Antibody Fv design against a bacterial ABM domain protein

The target is a bacterial ABM domain-containing protein, and the sequence used may be just one domain of it. The site spans a helical stretch, the loop after it and a beta strand.

Target: MILAFIKMNVRPEKRKELLQTFQSIVPQMRTEKGCVDSQFYQNAEDENDVFLVEKWETQKTLDDHLLSHRFKVLMGAVSLLSRPPEITIHTVSQSSGLEPGIPTTQVGIQDLSI

Starting Fv: VH: QVQLVQSGAEVKKPGSSVKVSCKASGGSFIYISYSWVRQAPGQGLEWMGWIFLVNGKTNYAQKFQGRVIITADESSNTAYMELNSLKSEDTAVYYCAKKPIFPLIVDGKRYNNNHAIWGQGTMVTVSS VL: DIVLTQTPLSLPVSLGDQASISCRSSQSLLDSDGDTDLHWYLQKPGQSPKLLIYKVSNRASGVPDRFSGSGSGTDFTLKISRVEAEDLGVYFCSQDPWQGPITFGAGTKLELK

Predicted complex (target, then binder):
Amino acid sequence: MILAFIKMNVRPEKRKELLQTFQSIVPQMRTEKGCVDSQFYQNAEDENDVFLVEKWETQKTLDDHLLSHRFKVLMGAVSLLSRPPEITIHTVSQSSGLEPGIPTTQVGIQDLSI
Amino acid sequence: QVQLVQSGAEVKKPGSSVKVSCKASGGSFIYISYSWVRQAPGQGLEWMGWIFLVNGKTNYAQKFQGRVIITADESSNTAYMELNSLKSEDTAVYYCAKKPIFPLIVDGKRYNNNHAIWGQGTMVTVSS
Amino acid sequence: DIVLTQTPLSLPVSLGDQASISCRSSQSLLDSDGDTDLHWYLQKPGQSPKLLIYKVSNRASGVPDRFSGSGSGTDFTLKISRVEAEDLGVYFCSQDPWQGPITFGAGTKLELK
């Protein structure tokens, strides 16, 4: 599973336009092959900080997305930003919830009992 | 392993135009910008303009505004610089350089948005 | 318009010397994030420019640790702790702001005495 995090700071006078772009694109992004989820967030402490969090099944599905027309439209919004967007991509080798009796390490859930 | 390969040297007459190409080999990343920088013999580096490959957005140095046209072909990952109304003072080596339009972090490795990759240069000579 | 003024324009050295090159900006290069898009390039004779230092103080990949950059605001310095023969050439400072025009200093020629 691949996690993509896109951190943006928008020019205050362009904030509405950026948010409208996300509102148009993100629901359709969730319909793309291999998209597990896509959500955008606004920082409660700074309304000009906007985050897009995307989950993809495989590297190939992320690569296909990055070449898509929809992602090119999103990157056309770069002119609305006060500085370069920061894109962080993580390959997730293991994803699990907290489950009793499944040892992950010796410092698991039991060590948090303080 | 990305290389920038520029078109060959040109000899031009005053009043004519030149178009230099710059093709990226290797890599499929399209969120890049190309810059054009020239260097007259024995002189420093002079920025001419840049273009975003993905959407064609340009920025031109004021000195060249109205004489330079920078274009890009996304499908071939190639940038072009056209300089019109050539004068003898336009005799220079013309470089292209590329960078990502944003920094990228992949599994902890940072890819910065700097001009780390330059073409070999194209000599353009303008003489009567 | 930003002007970058490099000093000296010519810096004669002996191999093993310490070298110091200055770049002064006509305006502060500190952005609202505390970031500064001031870079250094080395151009060796007959070669294309090569990125040496980015964002004031960060060495590009493969650049030896004898190169260091420093400075803030309007005043920036490139230092070479012990000059080697492969360090000879012309050093340029450059400013590359977000979606703005790029500026180069006039260059500093590092050459043997």

All structures and binding changes here are computed, with nothing measured in the lab. Binder residues are marked HC (heavy chain) or LC (light chain), and unmarked residues are the target's. Numbering runs sequentially along each chain, not by an antibody scheme. Each trial mutates the parent, meaning the best design so far.

Trial 1. The HC I105Y variant is predicted to gain affinity for the target. In CDR-H3, tyrosine keeps isoleucine's packing on E86 and T88 and its backbone hydrogen bonds with I87 and I89. Elsewhere, CDR-H2 gains contact with M75, G76 and V78, while HC R110 loses its salt bridge to E86. The ring may cover the strand better, though its contacts do not show this. The variant becomes the parent.

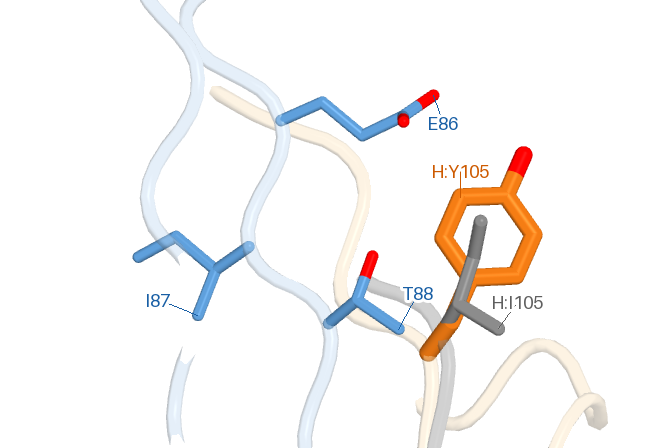
HC I105Y beside E86, I87 and T88, with the old side chain gray, the new one orange and target residues blue. Each close-up shows one of several predicted models, with close polar atoms joined by dashes; the text follows the consensus of the predictions, so the two can differ.

Trial 2. In this binder, HC V54M with LC Q99M reduces predicted binding. In CDR-H2, valine rests on K72, M75 and G76, whereas methionine touches only M75, and neighboring HC N55 loses its hydrogen bonds to G76 and S79. In CDR-L3, methionine cannot reproduce glutamine's hydrogen bonds to S79 and L81. Either mutation could be responsible, and the parent stays.

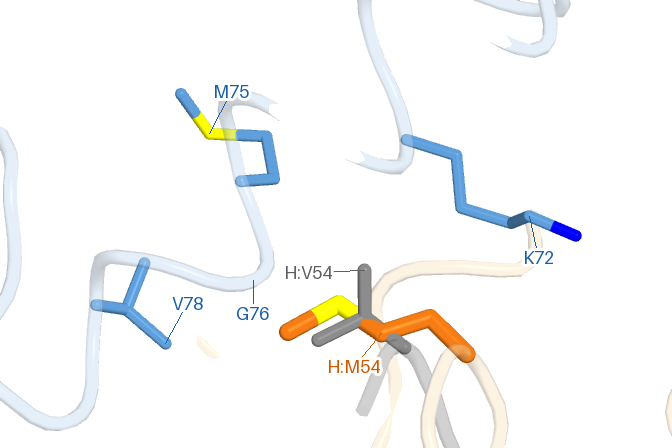
HC V54M with K72, M75, G76 and V78.

Trial 3. The HC Y31M/V54E plus LC W98E variant is built from the parent. Toward the target, it is predicted to be much the weaker binder, and it cannot be placed reliably. In the parent, HC Y31 (CDR-H1) hydrogen-bonds to the L66 backbone and lies against F71, K72 and M75, while LC W98 (CDR-L3) covers V78 and S82 through P85. Removing both rings and adding charges beside largely nonpolar surface probably costs too much packing. None is kept.

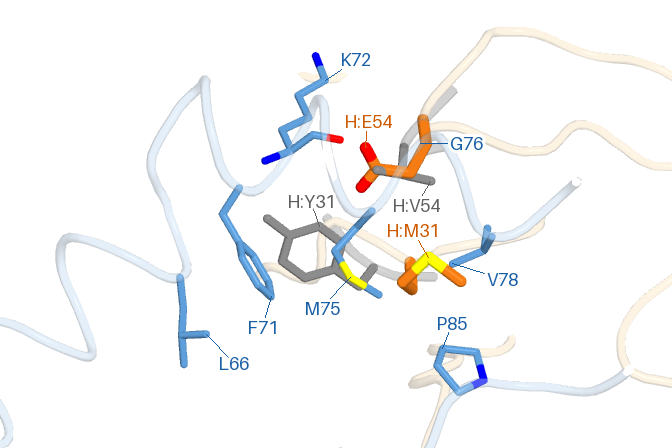
HC Y31M/V54E laid onto the parent's pose, with L66, F71, K72, M75, G76, V78 and P85.

Trial 4. It seems from the prediction that HC A116F with LC L30V/D33G binds more strongly than the parent. Neither HC 116 nor LC 30 has lasting target contact, before or after. In CDR-L1, LC D33G gives up a salt bridge and leaves only a glancing contact with R83. The contacts do not explain the gain, but that salt bridge appears dispensable. All three mutations carry forward.

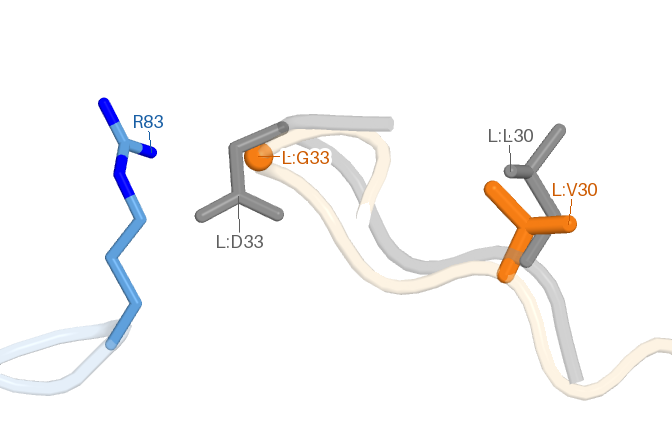
LC L30V/D33G near R83.

Trial 5. Variant HC I30H/L104F with LC G33T behaves in the model as a badly compromised binder. Histidine in CDR-H1 leaves K72, which isoleucine lay against, and only grazes L67. Phenylalanine keeps leucine's contact with I87 but loses I89, and HC P103 loses its backbone bond to I87. Threonine restores packing on R83. Disturbed strand pairing may outweigh that, and the parent stays.

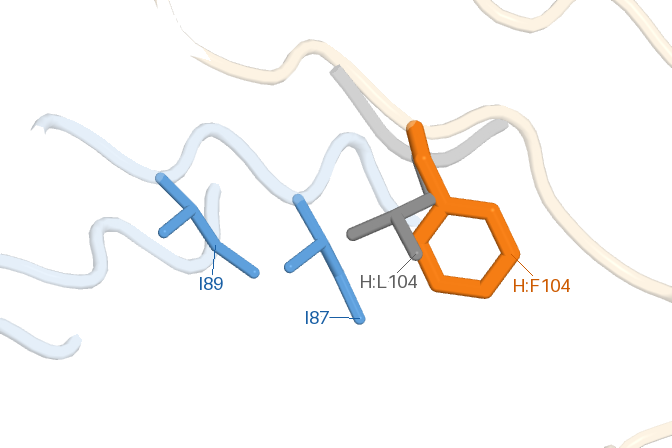
HC L104F with I87 and I89.

Trial 6. The HC F52Y variant is expected to lose affinity. Both rings sit on V78, but with tyrosine, HC V54 loses M75 and G76, and HC N55 no longer packs on G76. The added hydroxyl gains no hydrogen bond to the target and may nudge CDR-H2 off the helix. Phenylalanine is retained.

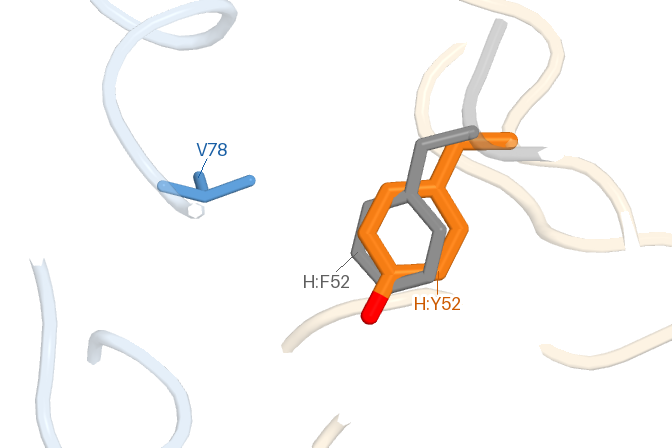
HC F52Y with V78.

Trial 7. In this binder, HC K57R/V106A sharply reduces predicted binding. Arginine, like lysine, only brushes S79. Alanine hardly reaches I89, which valine packed against, and HC V54 loses M75 and G76. Thinner hydrophobic cover on the strand is a plausible cause, though the two mutations are not separated. Both are dropped.

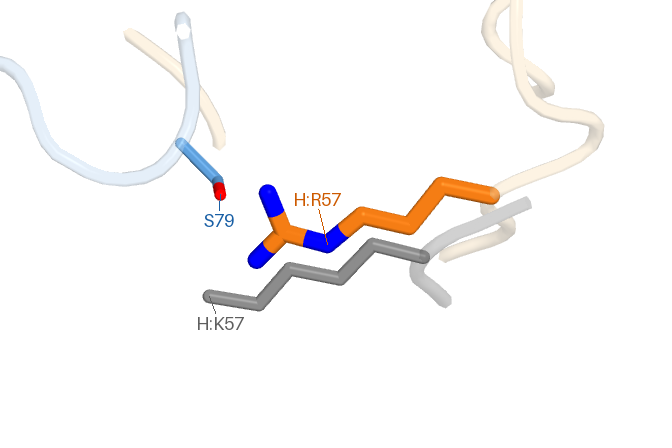
HC K57R near S79.

Trial 8. Built from the parent, HC P103K/Y111I is predicted to be the stronger binder. Lysine keeps proline's packing on E86 and backbone bond with I87, adding a salt bridge to E86 and a backbone bond with P85. Unlike proline, it has a backbone NH to donate, which probably extends the strand pairing. HC 111 has no stable target contact with either residue, and LC S32 gains a hydrogen bond to S82. Both mutations carry forward.

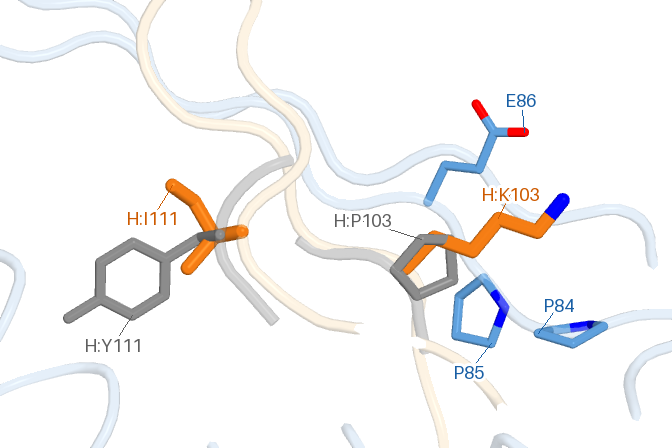
HC P103K/Y111I with P84, P85 and E86.

Trial 9. The HC L104W variant seems, as modelled, to bind less strongly than the parent. Tryptophan keeps leucine's contacts with I87 and I89 and also reaches L66, but adjacent HC K103 loses its salt bridge to E86. The bulky ring may shift the loop, so touching more target need not help. Leucine stays.

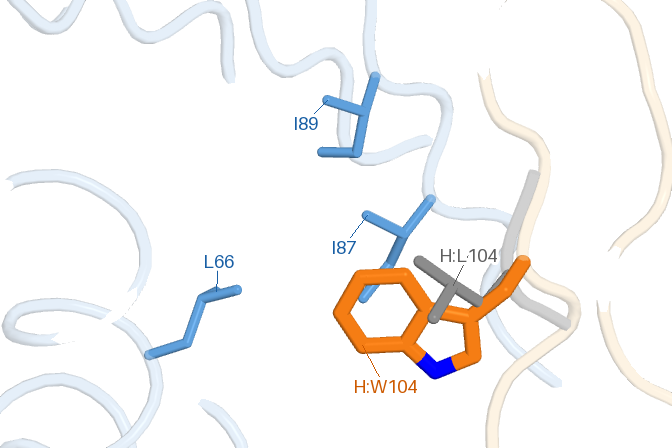
HC L104W with L66, I87 and I89.

Trial 10. Variant HC I101Y/F102L/Y105N behaves as a far poorer binder in the prediction. HC 101 still touches V78, and HC 102 still touches M75, P85 and I87. Asparagine keeps the strand contacts and adds a hydrogen bond to E86, while the HC K103 salt bridge disappears. Smaller side chains at HC 102 and 105 may cover the same surface less fully. The parent is unchanged.

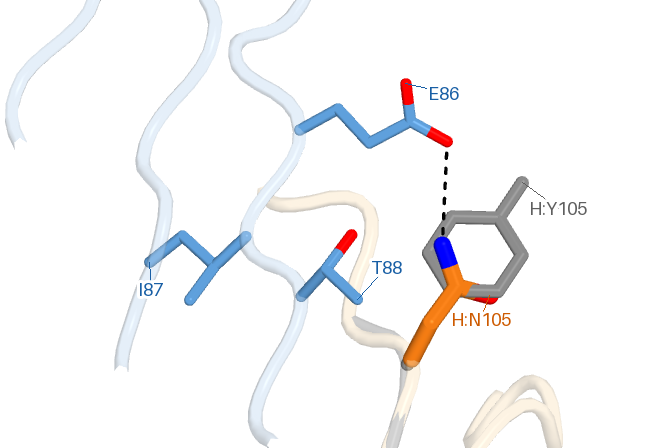
HC Y105N with E86, I87 and T88.

Trial 11. The HC K103P/Y105I plus LC P97Q variant is predicted to lose affinity. Proline forfeits the E86 salt bridge and the P85 backbone bond. Isoleucine keeps the strand contacts and touches E86, and LC 97 has no consistent target contact in either form. The result agrees with trials 1 and 8, whose mutations at these HC positions it reverses. The parent stays.

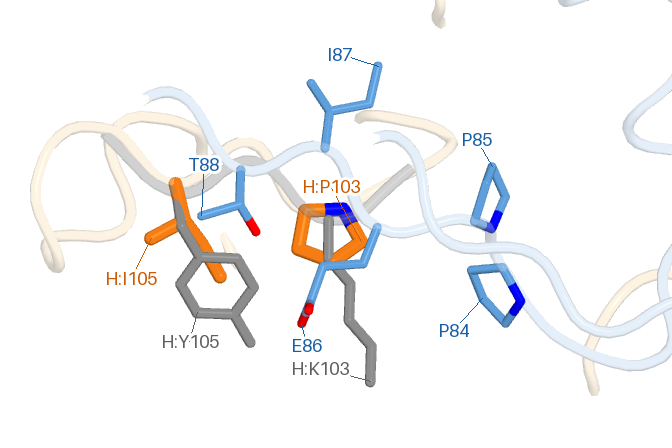
HC K103P/Y105I with P84, P85, E86, I87 and T88.

Trial 12. In this binder, HC F102Y/K103P greatly reduces computed binding. Proline again gives up both bonds, and LC S32 loses its hydrogen bonds to S82 and R83. Tyrosine meets M75, P85 and I87 as phenylalanine does. The drop exceeds that in trial 11, hinting that a hydroxyl suits this nonpolar patch poorly, although it is not tested alone. Neither mutation is kept.

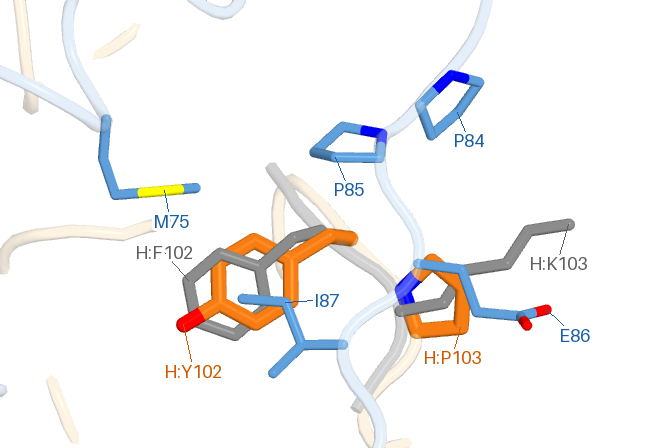
HC F102Y/K103P with M75, P84, P85, E86 and I87.

Trial 13. The HC V54I variant, made from the parent, is predicted to be neither stronger nor weaker. Isoleucine, beta-branched like valine, preserves the contacts with K72, M75 and G76, though HC N55 stops packing on G76. The helix surface apparently tolerates one more carbon. Valine stays.

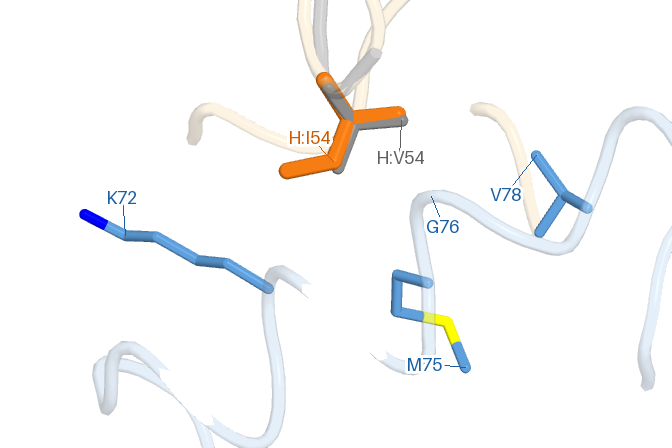
HC V54I with K72, M75, G76 and V78.

Trial 14. It seems from the model that HC Y105G binds less strongly than the parent. The backbone bonds with I87 and I89 survive, but packing on T88 goes, as does the HC K103 salt bridge. Tyrosine probably both covers the strand and steadies a loop that glycine leaves flexible. It is retained.

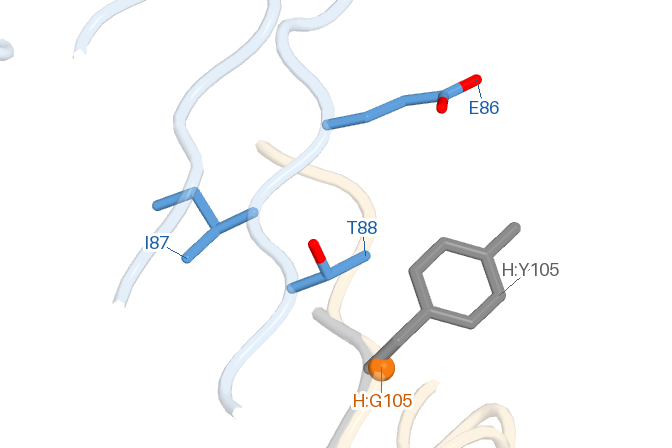
HC Y105G with E86, I87 and T88.

Trial 15. Variant HC V54Y/Y105M behaves as a severely weakened binder in the prediction. Tyrosine at HC 54 hydrogen-bonds to the M75 backbone but loses G76, as does HC N55, and HC F52 leaves V78. Methionine keeps the strand contacts. The large ring may displace CDR-H2, though methionine could contribute to the loss. The parent stays.

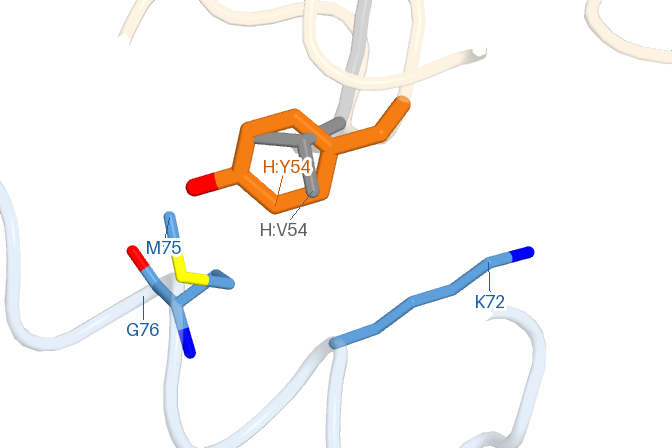
HC V54Y with K72, M75 and G76, the parent laid onto the variant's pose.

The best design is the trial 8 variant, carrying HC P103K/I105Y/Y111I/A116F and LC L30V/D33G. It is predicted to bind far better than the start, with a confidently modelled interface.

Final Fv: VH: QVQLVQSGAEVKKPGSSVKVSCKASGGSFIYISYSWVRQAPGQGLEWMGWIFLVNGKTNYAQKFQGRVIITADESSNTAYMELNSLKSEDTAVYYCAKKPIFKLYVDGKRINNNHFIWGQGTMVTVSS VL: DIVLTQTPLSLPVSLGDQASISCRSSQSLVDSGGDTDLHWYLQKPGQSPKLLIYKVSNRASGVPDRFSGSGSGTDFTLKISRVEAEDLGVYFCSQDPWQGPITFGAGTKLELK

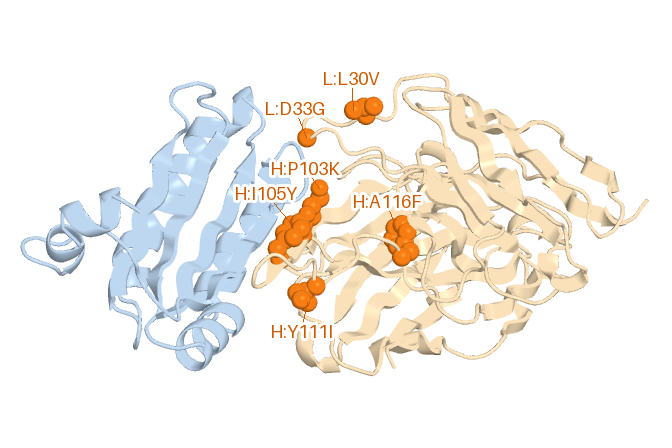
The final complex, with the target pale blue, the binder pale orange and side chains that differ from the start as orange spheres.

Against this target, the predictions favor a CDR-H3 that pairs backbone to backbone with P85, I87 and I89. Along it, they prefer lysine at HC 103 facing E86, tyrosine at HC 105 over T88, and medium-sized aliphatic residues at HC 104 and 106 against I87 and I89. The best design also covers the helix and loop with rings at HC Y31, HC F52, HC F102 and LC W98, and reaches S79 through the amides of HC N55 and LC Q99, although most of these are changed only in combination. HC 54 appears to suit valine or isoleucine.

The predictions disfavor a hydroxyl at HC 52, tryptophan at HC 104 and glycine at HC 105. Less directly, they argue against proline at HC 103, aromatic or charged residues at HC 54, and shrinking HC 106. A new contact tends not to help when neighboring residues lose theirs.